# A nanobody against 3-hydroxyacyl-ACP dehydratase

The surface this nanobody covers on 3-hydroxyacyl-ACP dehydratase from Desulfuromonadales combines a helix near the start of the chain, the loop leaving it, and a neighbouring stretch of polar and acidic residues. Nothing here rests on binding measurements: every structure and every effect is a prediction.

Target sequence: MNRMRKAIIASAVGPVELAEGSGKQSFSFDETFLGFAGHFPGYPILPGVLQNLLAQVVSEQVISDPVEFRAIQRAKFSRQLRPGDQIEVEVICRDKEGALYCATKMRVGSEEASSFTLILEKKATT

Starting nanobody: EVQLVESGGGVVQPGGSLRLSCAASGSIDRIGTMAWYRQAPGKQRELVALIYYQGVTMSADSVKGRFTISRVNAKDTVYLQMNSLRPEDTALYYCYMFVLRRGSSEKYWGQGTLVTVSS

Folding the sequences together gives this model.
Amino acid sequence: MNRMRKAIIASAVGPVELAEGSGKQSFSFDETFLGFAGHFPGYPILPGVLQNLLAQVVSEQVISDPVEFRAIQRAKFSRQLRPGDQIEVEVICRDKEGALYCATKMRVGSEEASSFTLILEKKATT
Amino acid sequence: EVQLVESGGGVVQPGGSLRLSCAASGSIDRIGTMAWYRQAPGKQRELVALIYYQGVTMSADSVKGRFTISRVNAKDTVYLQMNSLRPEDTALYYCYMFVLRRGSSEKYWGQGTLVTVSS
């Protein structure tokens, strides 16, 4: 996880654009990105689990506290994300009954590639 | 525009060492990935080692334990330290950088530096 998170952070095109309870950040990967390893030979595609991790990386910047991943809800994957795509990740985070619900949309240009909701919990700081 | 300039290639005996360097010049906002590739005569170009800006590295199995990729903080320079060189390491070595840009990121290649390992 730590190596993958660092590779994702290194692939951010610029800083996160923050608003109240939300954030937007773009990422770009070439064929050398370690998240493509074995998925698939000759035709790299960003796995759904790594799309979730991209969203968590953006959400953590919105929340400003350490968080733990708990679950994914309502996942929809409508377009493959490939090397060379500039992927815009937008998250809208809400506190709900002690959990953080981060609704996520990922786009390439105007085309939605995926959507899902991350459920995160704040970690105890001590 | 971005230009990559390699240096450090040459002729060395088996078991010897070389250090390749690659410096980027031109208009660079962010570099995501820096890497070294090589191409031997009659073979396809292959990845040798890569480094992400955050310091994560990977190397091809054929060079693990012998080659180390590194970068200088705050500079757009990448190095490949090659130890315990073998004749099969003889190749043209290319520097590669993936430059992150708003709109469309770009790949840049150096012209190559020749490494010859022979007695």

Residues are numbered sequentially along each chain, not by an antibody scheme. Every edit is to the binder, and each trial is compared with the baseline, meaning the best design so far.

## CDR2 and CDR3 across the patch

Problem 1. What does R102V do in CDR3?

Solution. The predicted effect is strongly negative, and no reliable binding pose emerges. Binder R102 lies against target V13 and forms a salt bridge with target E17. Valine is uncharged and much shorter, so the loss of charge, reach or both may be responsible.

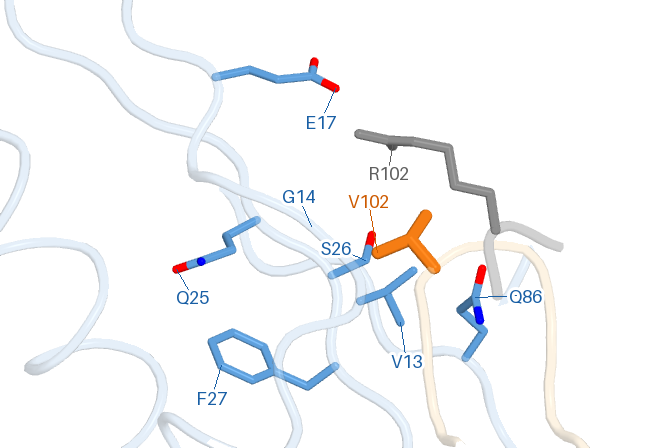
R102V is laid onto the baseline pose near target V13 and E17, with the old side chain gray, the new one orange and target residues blue. Only one of the repeated predictions is pictured each time, with dashes for its possible hydrogen bonds; the text counts only contacts that most of the models share.

Problem 2. How do Y52F, M58F and G103F fare together?

Solution. Their predicted effect is strongly negative, with no dependable pose. Binder Y52 rests on target A7, A10 and L34 and hydrogen-bonds to the backbone of T32 and L34. Binder M58 also touches target L34, while G103 bonds through its backbone to target Q86. The edits remove a hydroxyl and add two rigid rings, but their effects cannot be separated.

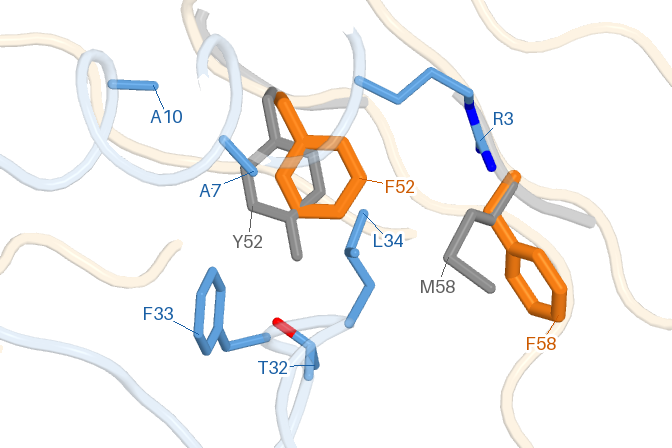
Y52F and M58F are overlaid on the baseline pose beside target A7, A10, T32 and L34.

Problem 3. What follows from Y53H in CDR2?

Solution. A large negative effect is predicted, and the binder can no longer be placed with confidence. Binder Y53 only grazes target A10, so its contacts do not explain why a smaller, more polar ring fares so poorly.

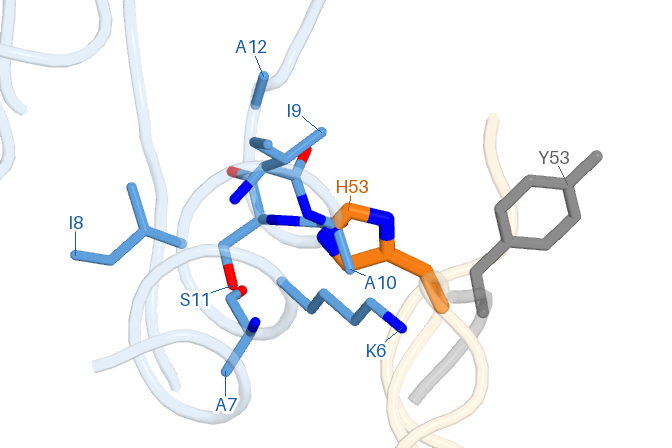
Y53H is placed on the baseline pose near target A10 and S11.

Problem 4. What happens with L50H, F98H and S105G combined?

Solution. The predicted effect is sharply negative, leaving the pose uncertain. In the baseline, binder L50 meets target T32, F98 covers target S28, F29 and D30, and S105 hydrogen-bonds to target S28. Two hydrophobic side chains become more polar and a hydroxyl disappears, and any of these could matter.

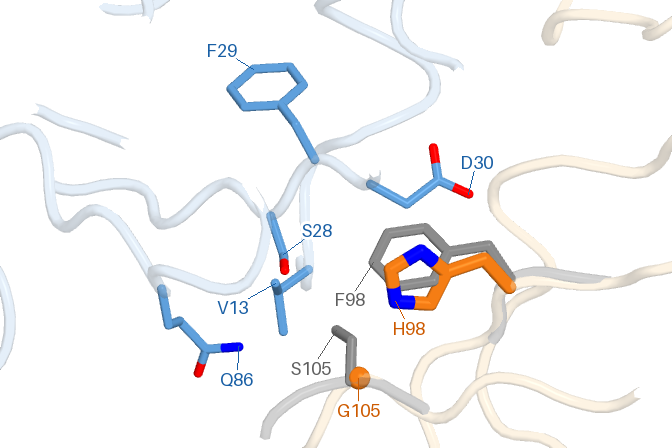
F98H and S105G are superimposed on the baseline pose by target S28, F29 and D30.

Problem 5. What does L50F do on its own?

Solution. Its predicted effect is heavily negative, with no convincing pose. Phenylalanine preserves the hydrophobic character of binder L50, which sits against target T32. Shape is therefore the likelier difficulty, since a broad, flat ring may not fit where leucine does.

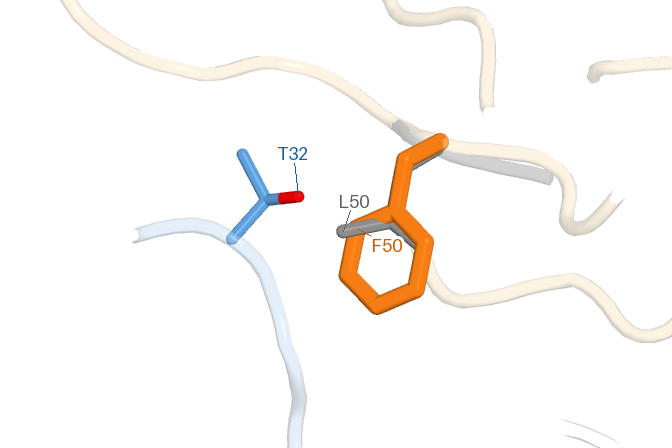
L50F is set onto the baseline pose next to target T32.

Problem 6. How does the set L50D, Y96F and L100I compare?

Solution. The prediction is a large negative effect, and the pose is unresolved. Aspartate puts a charge where binder L50 meets target T32. Y96F removes the hydroxyl that bonds to target D30, and L100I moves the branch point of a side chain resting on target S11. No single edit can be blamed.

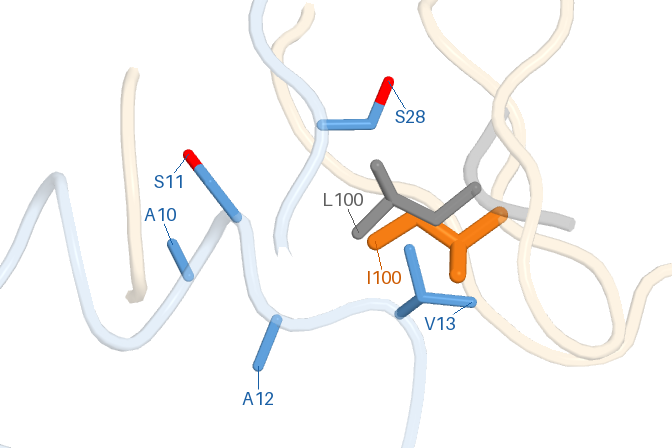
L100I is overlaid on the baseline pose near target S11, V13 and S28.

Problem 7. What comes of R30I, Y53F and M58F?

Solution. Together they have a strongly negative predicted effect and yield no trustworthy pose. Isoleucine cannot reproduce the side-chain hydrogen bond from binder R30 to the backbone of target A12. Binder Y53 loses its hydroxyl near target A10, and a ring replaces flexible M58 beside target L34. The cause remains open, and the starting design is still the baseline.

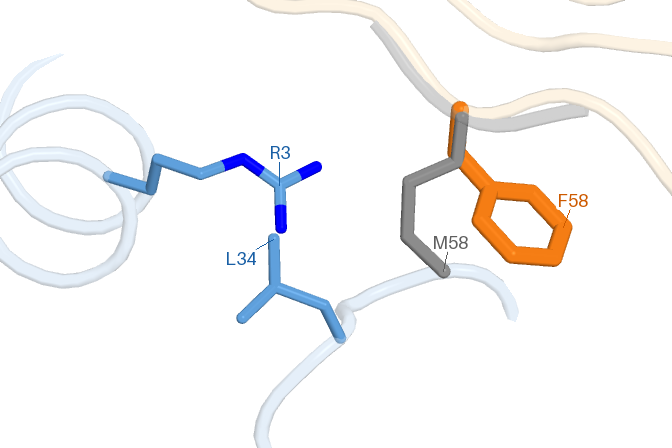
M58F is laid onto the baseline pose between target R3 and L34.

## Around target D30 to L34

Problem 8. What does T33V do in CDR1?

Solution. The predicted effect is positive, and T33V joins the baseline. Both threonine and valine only brush target D30 and T32, so the contacts offer no explanation. Swapping a hydroxyl for a methyl while keeping the shape may suit the packing among neighbouring binder residues.

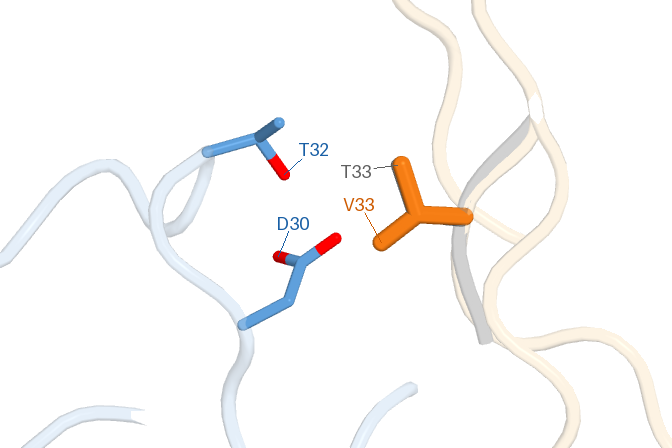
T33V is shown beside target D30 and T32.

Problem 9. How does Y52L fare in CDR2?

Solution. A negative effect is predicted, and the binder adopts a different pose. Binder Y52 provides packing on target A7, A10 and L34 and hydrogen bonds to the backbone of T32 and L34, whereas leucine ends up against target F40. This suggests that the tyrosine helps hold the binder on its original patch.

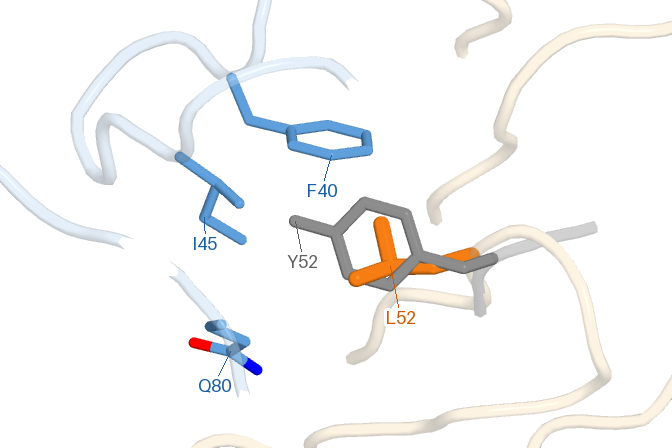
Y52L is shown near target F40, I45 and Q80, with the old binder laid onto the new pose.

Problem 10. What is the result of L50Y?

Solution. The predicted effect is strongly negative, and no pose is well supported. Tyrosine, like phenylalanine, replaces the leucine against target T32 with a large ring. The similar outcome adds to the case that this space does not suit aromatic side chains.

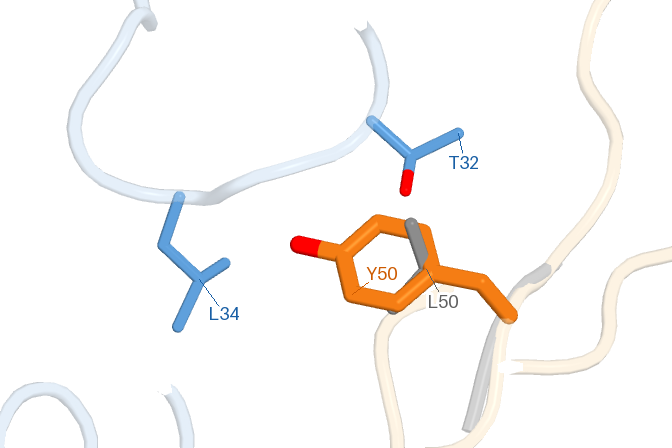
L50Y is superimposed on the baseline pose by target T32 and L34.

## The target helix and adjoining loops

Problem 11. What does Q54N do in CDR2?

Solution. Here the predicted effect is strongly positive, and Q54N is carried forward. In the baseline, binder Q54 leans on target A10. Asparagine keeps that contact, adds packing on target K6 and hydrogen-bonds to the K6 backbone. Being one carbon shorter, it probably holds its amide at a better distance from the helix.

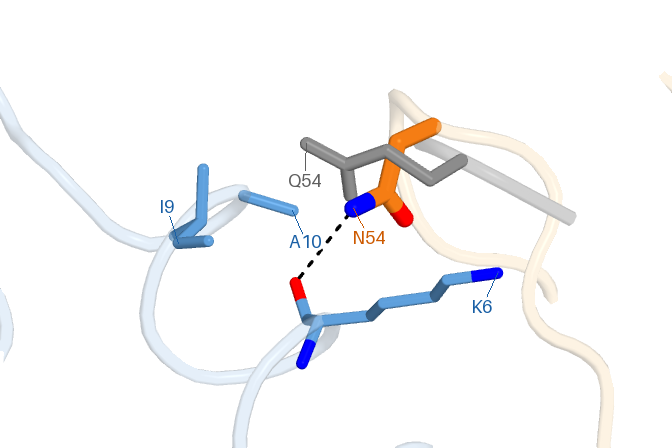
Q54N is shown against target K6, I9 and A10.

Problem 12. How do Y53M, T57W and G103P fare together?

Solution. Their predicted effect is positive, so all three enter the baseline. Binder M53 settles onto target A10, which tyrosine only grazed. Binder W57 loses the backbone hydrogen bond to target R3 and hardly contacts it. P103 keeps the backbone bond to target Q86 and may stiffen CDR3.

Elsewhere, binder R30 gains packing and a backbone hydrogen bond at target V13, and R102 gains a hydrogen bond to target S26. The credit belongs to the set as a whole.

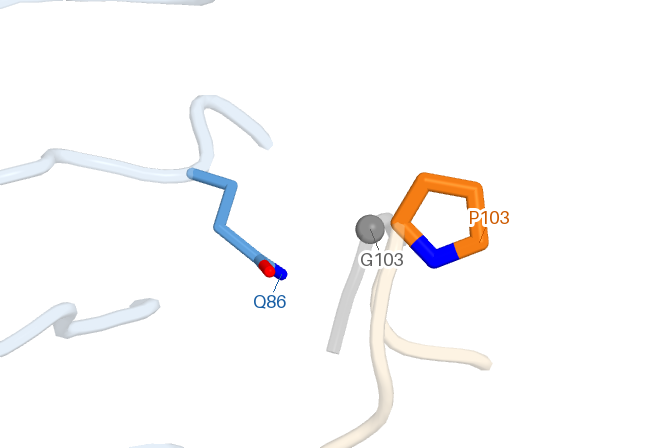
G103P is shown next to target Q86.

Problem 13. What follows from V56D in CDR2?

Solution. The effect is predicted to be strongly negative, and the pose shifts. Binder V56 lies on target R3 and K6, but aspartate finds no lasting contact despite their positive charges. Valine probably suits the hydrocarbon portions of those side chains.

The binder also loses the links from R30 to target A12, M53 to target A10 and N54 to target K6. New contacts with target D30, G84 and Q86 do not compensate.

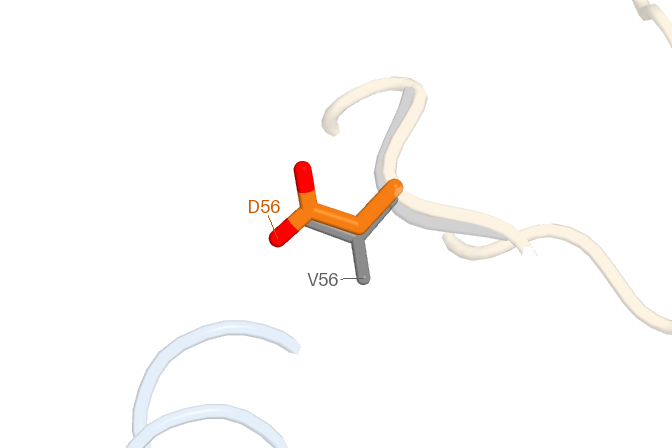
V56D is shown with the old binder laid onto the new pose and no target residue close enough to draw.

Problem 14. What does R30I do alone in CDR1?

Solution. It has a large negative predicted effect. Binder R30 hydrogen-bonds to the backbone of target A12 and V13 and packs on V13, while isoleucine makes no stable contact. Binder L50 and M58 also lose their hold on target T32 and L34, respectively. Arginine's long reach and hydrogen-bond donors thus appear to steady the wider interface.

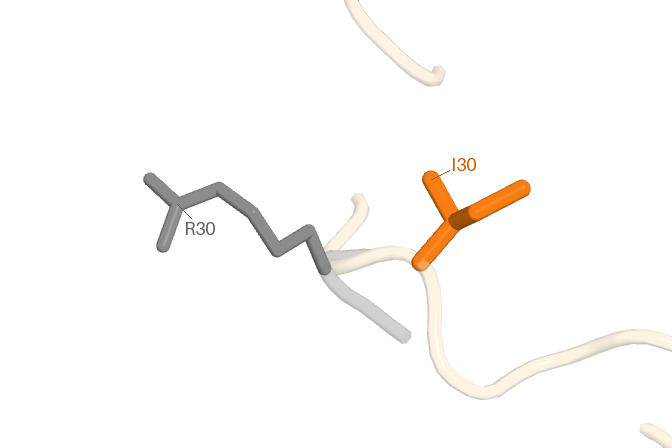
R30I is shown with the old binder placed on the new pose and no target residue within drawing range.

Problem 15. How does N54H compare?

Solution. The predicted effect is sharply negative. Histidine retains the hydrogen bond to the target K6 backbone and packs on K6 and A10, although binder R30 loses its packing on target V13. The local contacts do not account for so large a drop. Perhaps the bulkier ring subtly changes how the binder sits.

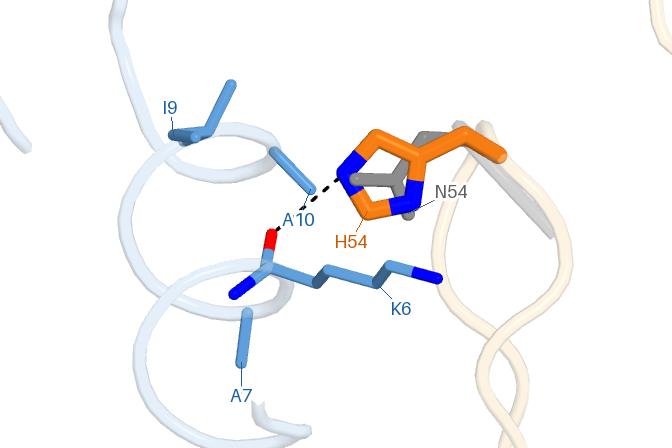
N54H is shown beside target K6, A7, I9 and A10.

## Contacts with target D30, T32 and Q86

Problem 16. What happens with L50K?

Solution. A negative effect is predicted. Lysine packs on target T32 as leucine does and adds hydrogen bonds to its side chain and backbone, while binder R102 loses its bond to target S26. The flexible chain seems to fit more readily than a ring, but the new bonds may not repay the cost of partly burying a charge.

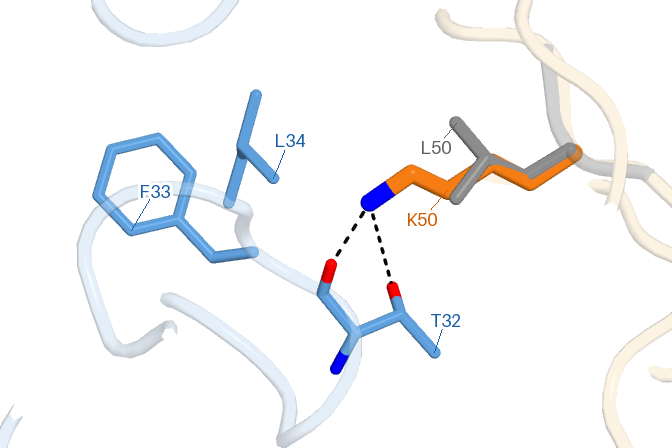
L50K is shown near target T32, F33 and L34.

Problem 17. What does Y96R do in CDR3?

Solution. Its predicted effect is strongly negative, and no reliable pose remains. Binder Y96 both rests on target D30 and hydrogen-bonds to it. Arginine could in principle pair with that aspartate, so the result suggests that a well-placed ring and hydroxyl matter more than opposite charge.

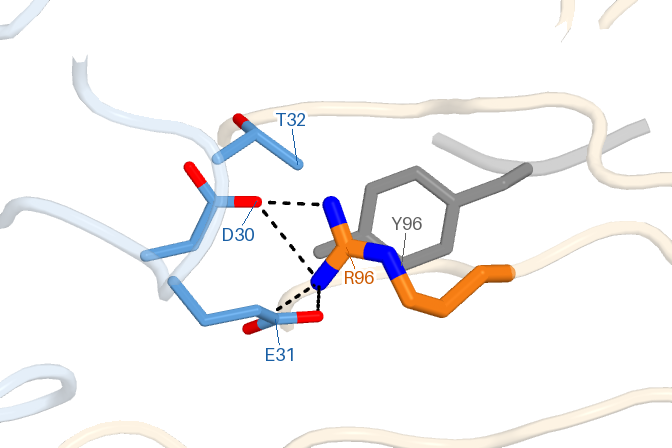
Y96R is shown by target D30, E31 and T32.

Problem 18. What is the result of P103A?

Solution. The prediction is a large negative effect, with the pose in doubt. Binder P103 bonds to target Q86 through its backbone, which alanine could also do. Proline may help shape the loop, but glycine makes the same bond in earlier designs, so rigidity cannot be the whole explanation.

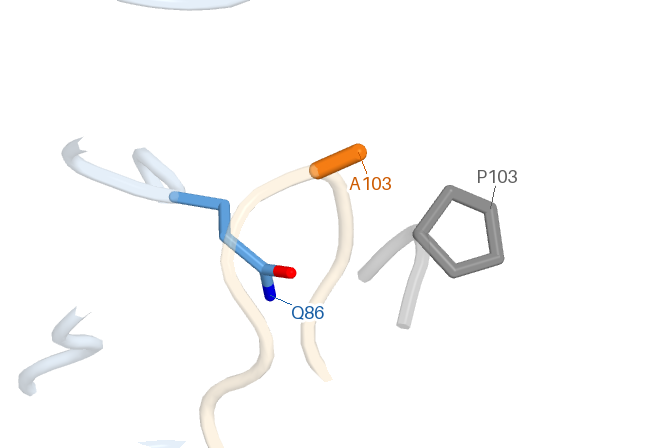
P103A is overlaid on the baseline pose near target Q86.

## The whole interface

The best design is the baseline reached in trial 12, carrying T33V, Y53M, Q54N, T57W and G103P. Its predicted effect relative to the start is strongly positive, and its interface is modelled with confidence.

Final nanobody: EVQLVESGGGVVQPGGSLRLSCAASGSIDRIGVMAWYRQAPGKQRELVALIYMNGVWMSADSVKGRFTISRVNAKDTVYLQMNSLRPEDTALYYCYMFVLRRPSSEKYWGQGTLVTVSS

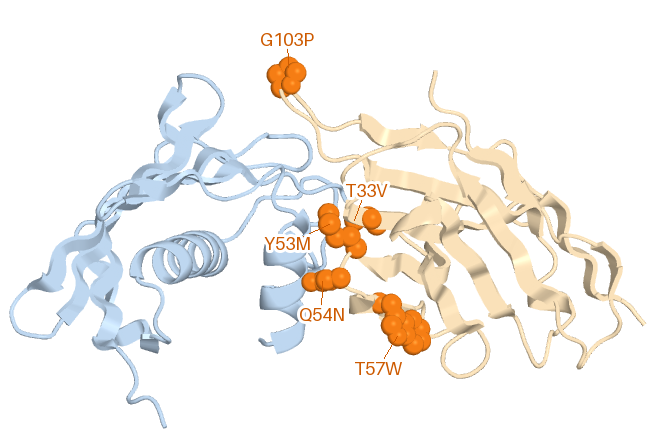
The final complex has the target in pale blue, the binder in pale orange and the side chains that differ from the start as orange spheres.

## What this target wants from a binder

Along the target helix, the predictions favor a compact amide at binder position 54 to reach the K6 backbone, hydrophobic valine at 56 against R3 and K6, and tyrosine at 52 over A7 and A10. Methionine at 53 and tryptophan at 57 have support only as part of a group. At the loop after the helix, arginine is favored at binder position 30 to bond to the backbone of target A12 and V13.

On the neighbouring stretch, the predictions favor leucine at binder position 50 against target T32, tyrosine at 96 against target D30, and valine at 33 on the fringe. In CDR3, they favor arginine at 102, which bonds to target S26 in the final design, and proline over alanine at 103, beside target Q86. Binder F98, S105 and K107 complete this face by contacting target S28 to E31, though none is tested alone.

The predictions disfavor aromatic rings or lysine at binder position 50, histidine at 53 or 54, and shorter aliphatic replacements for R30, Y52 or R102. They also disfavor aspartate at 56 and arginine at 96, even though each would face an opposite charge. On this surface, fit appears to count for more than added charges or extra hydrogen bonds.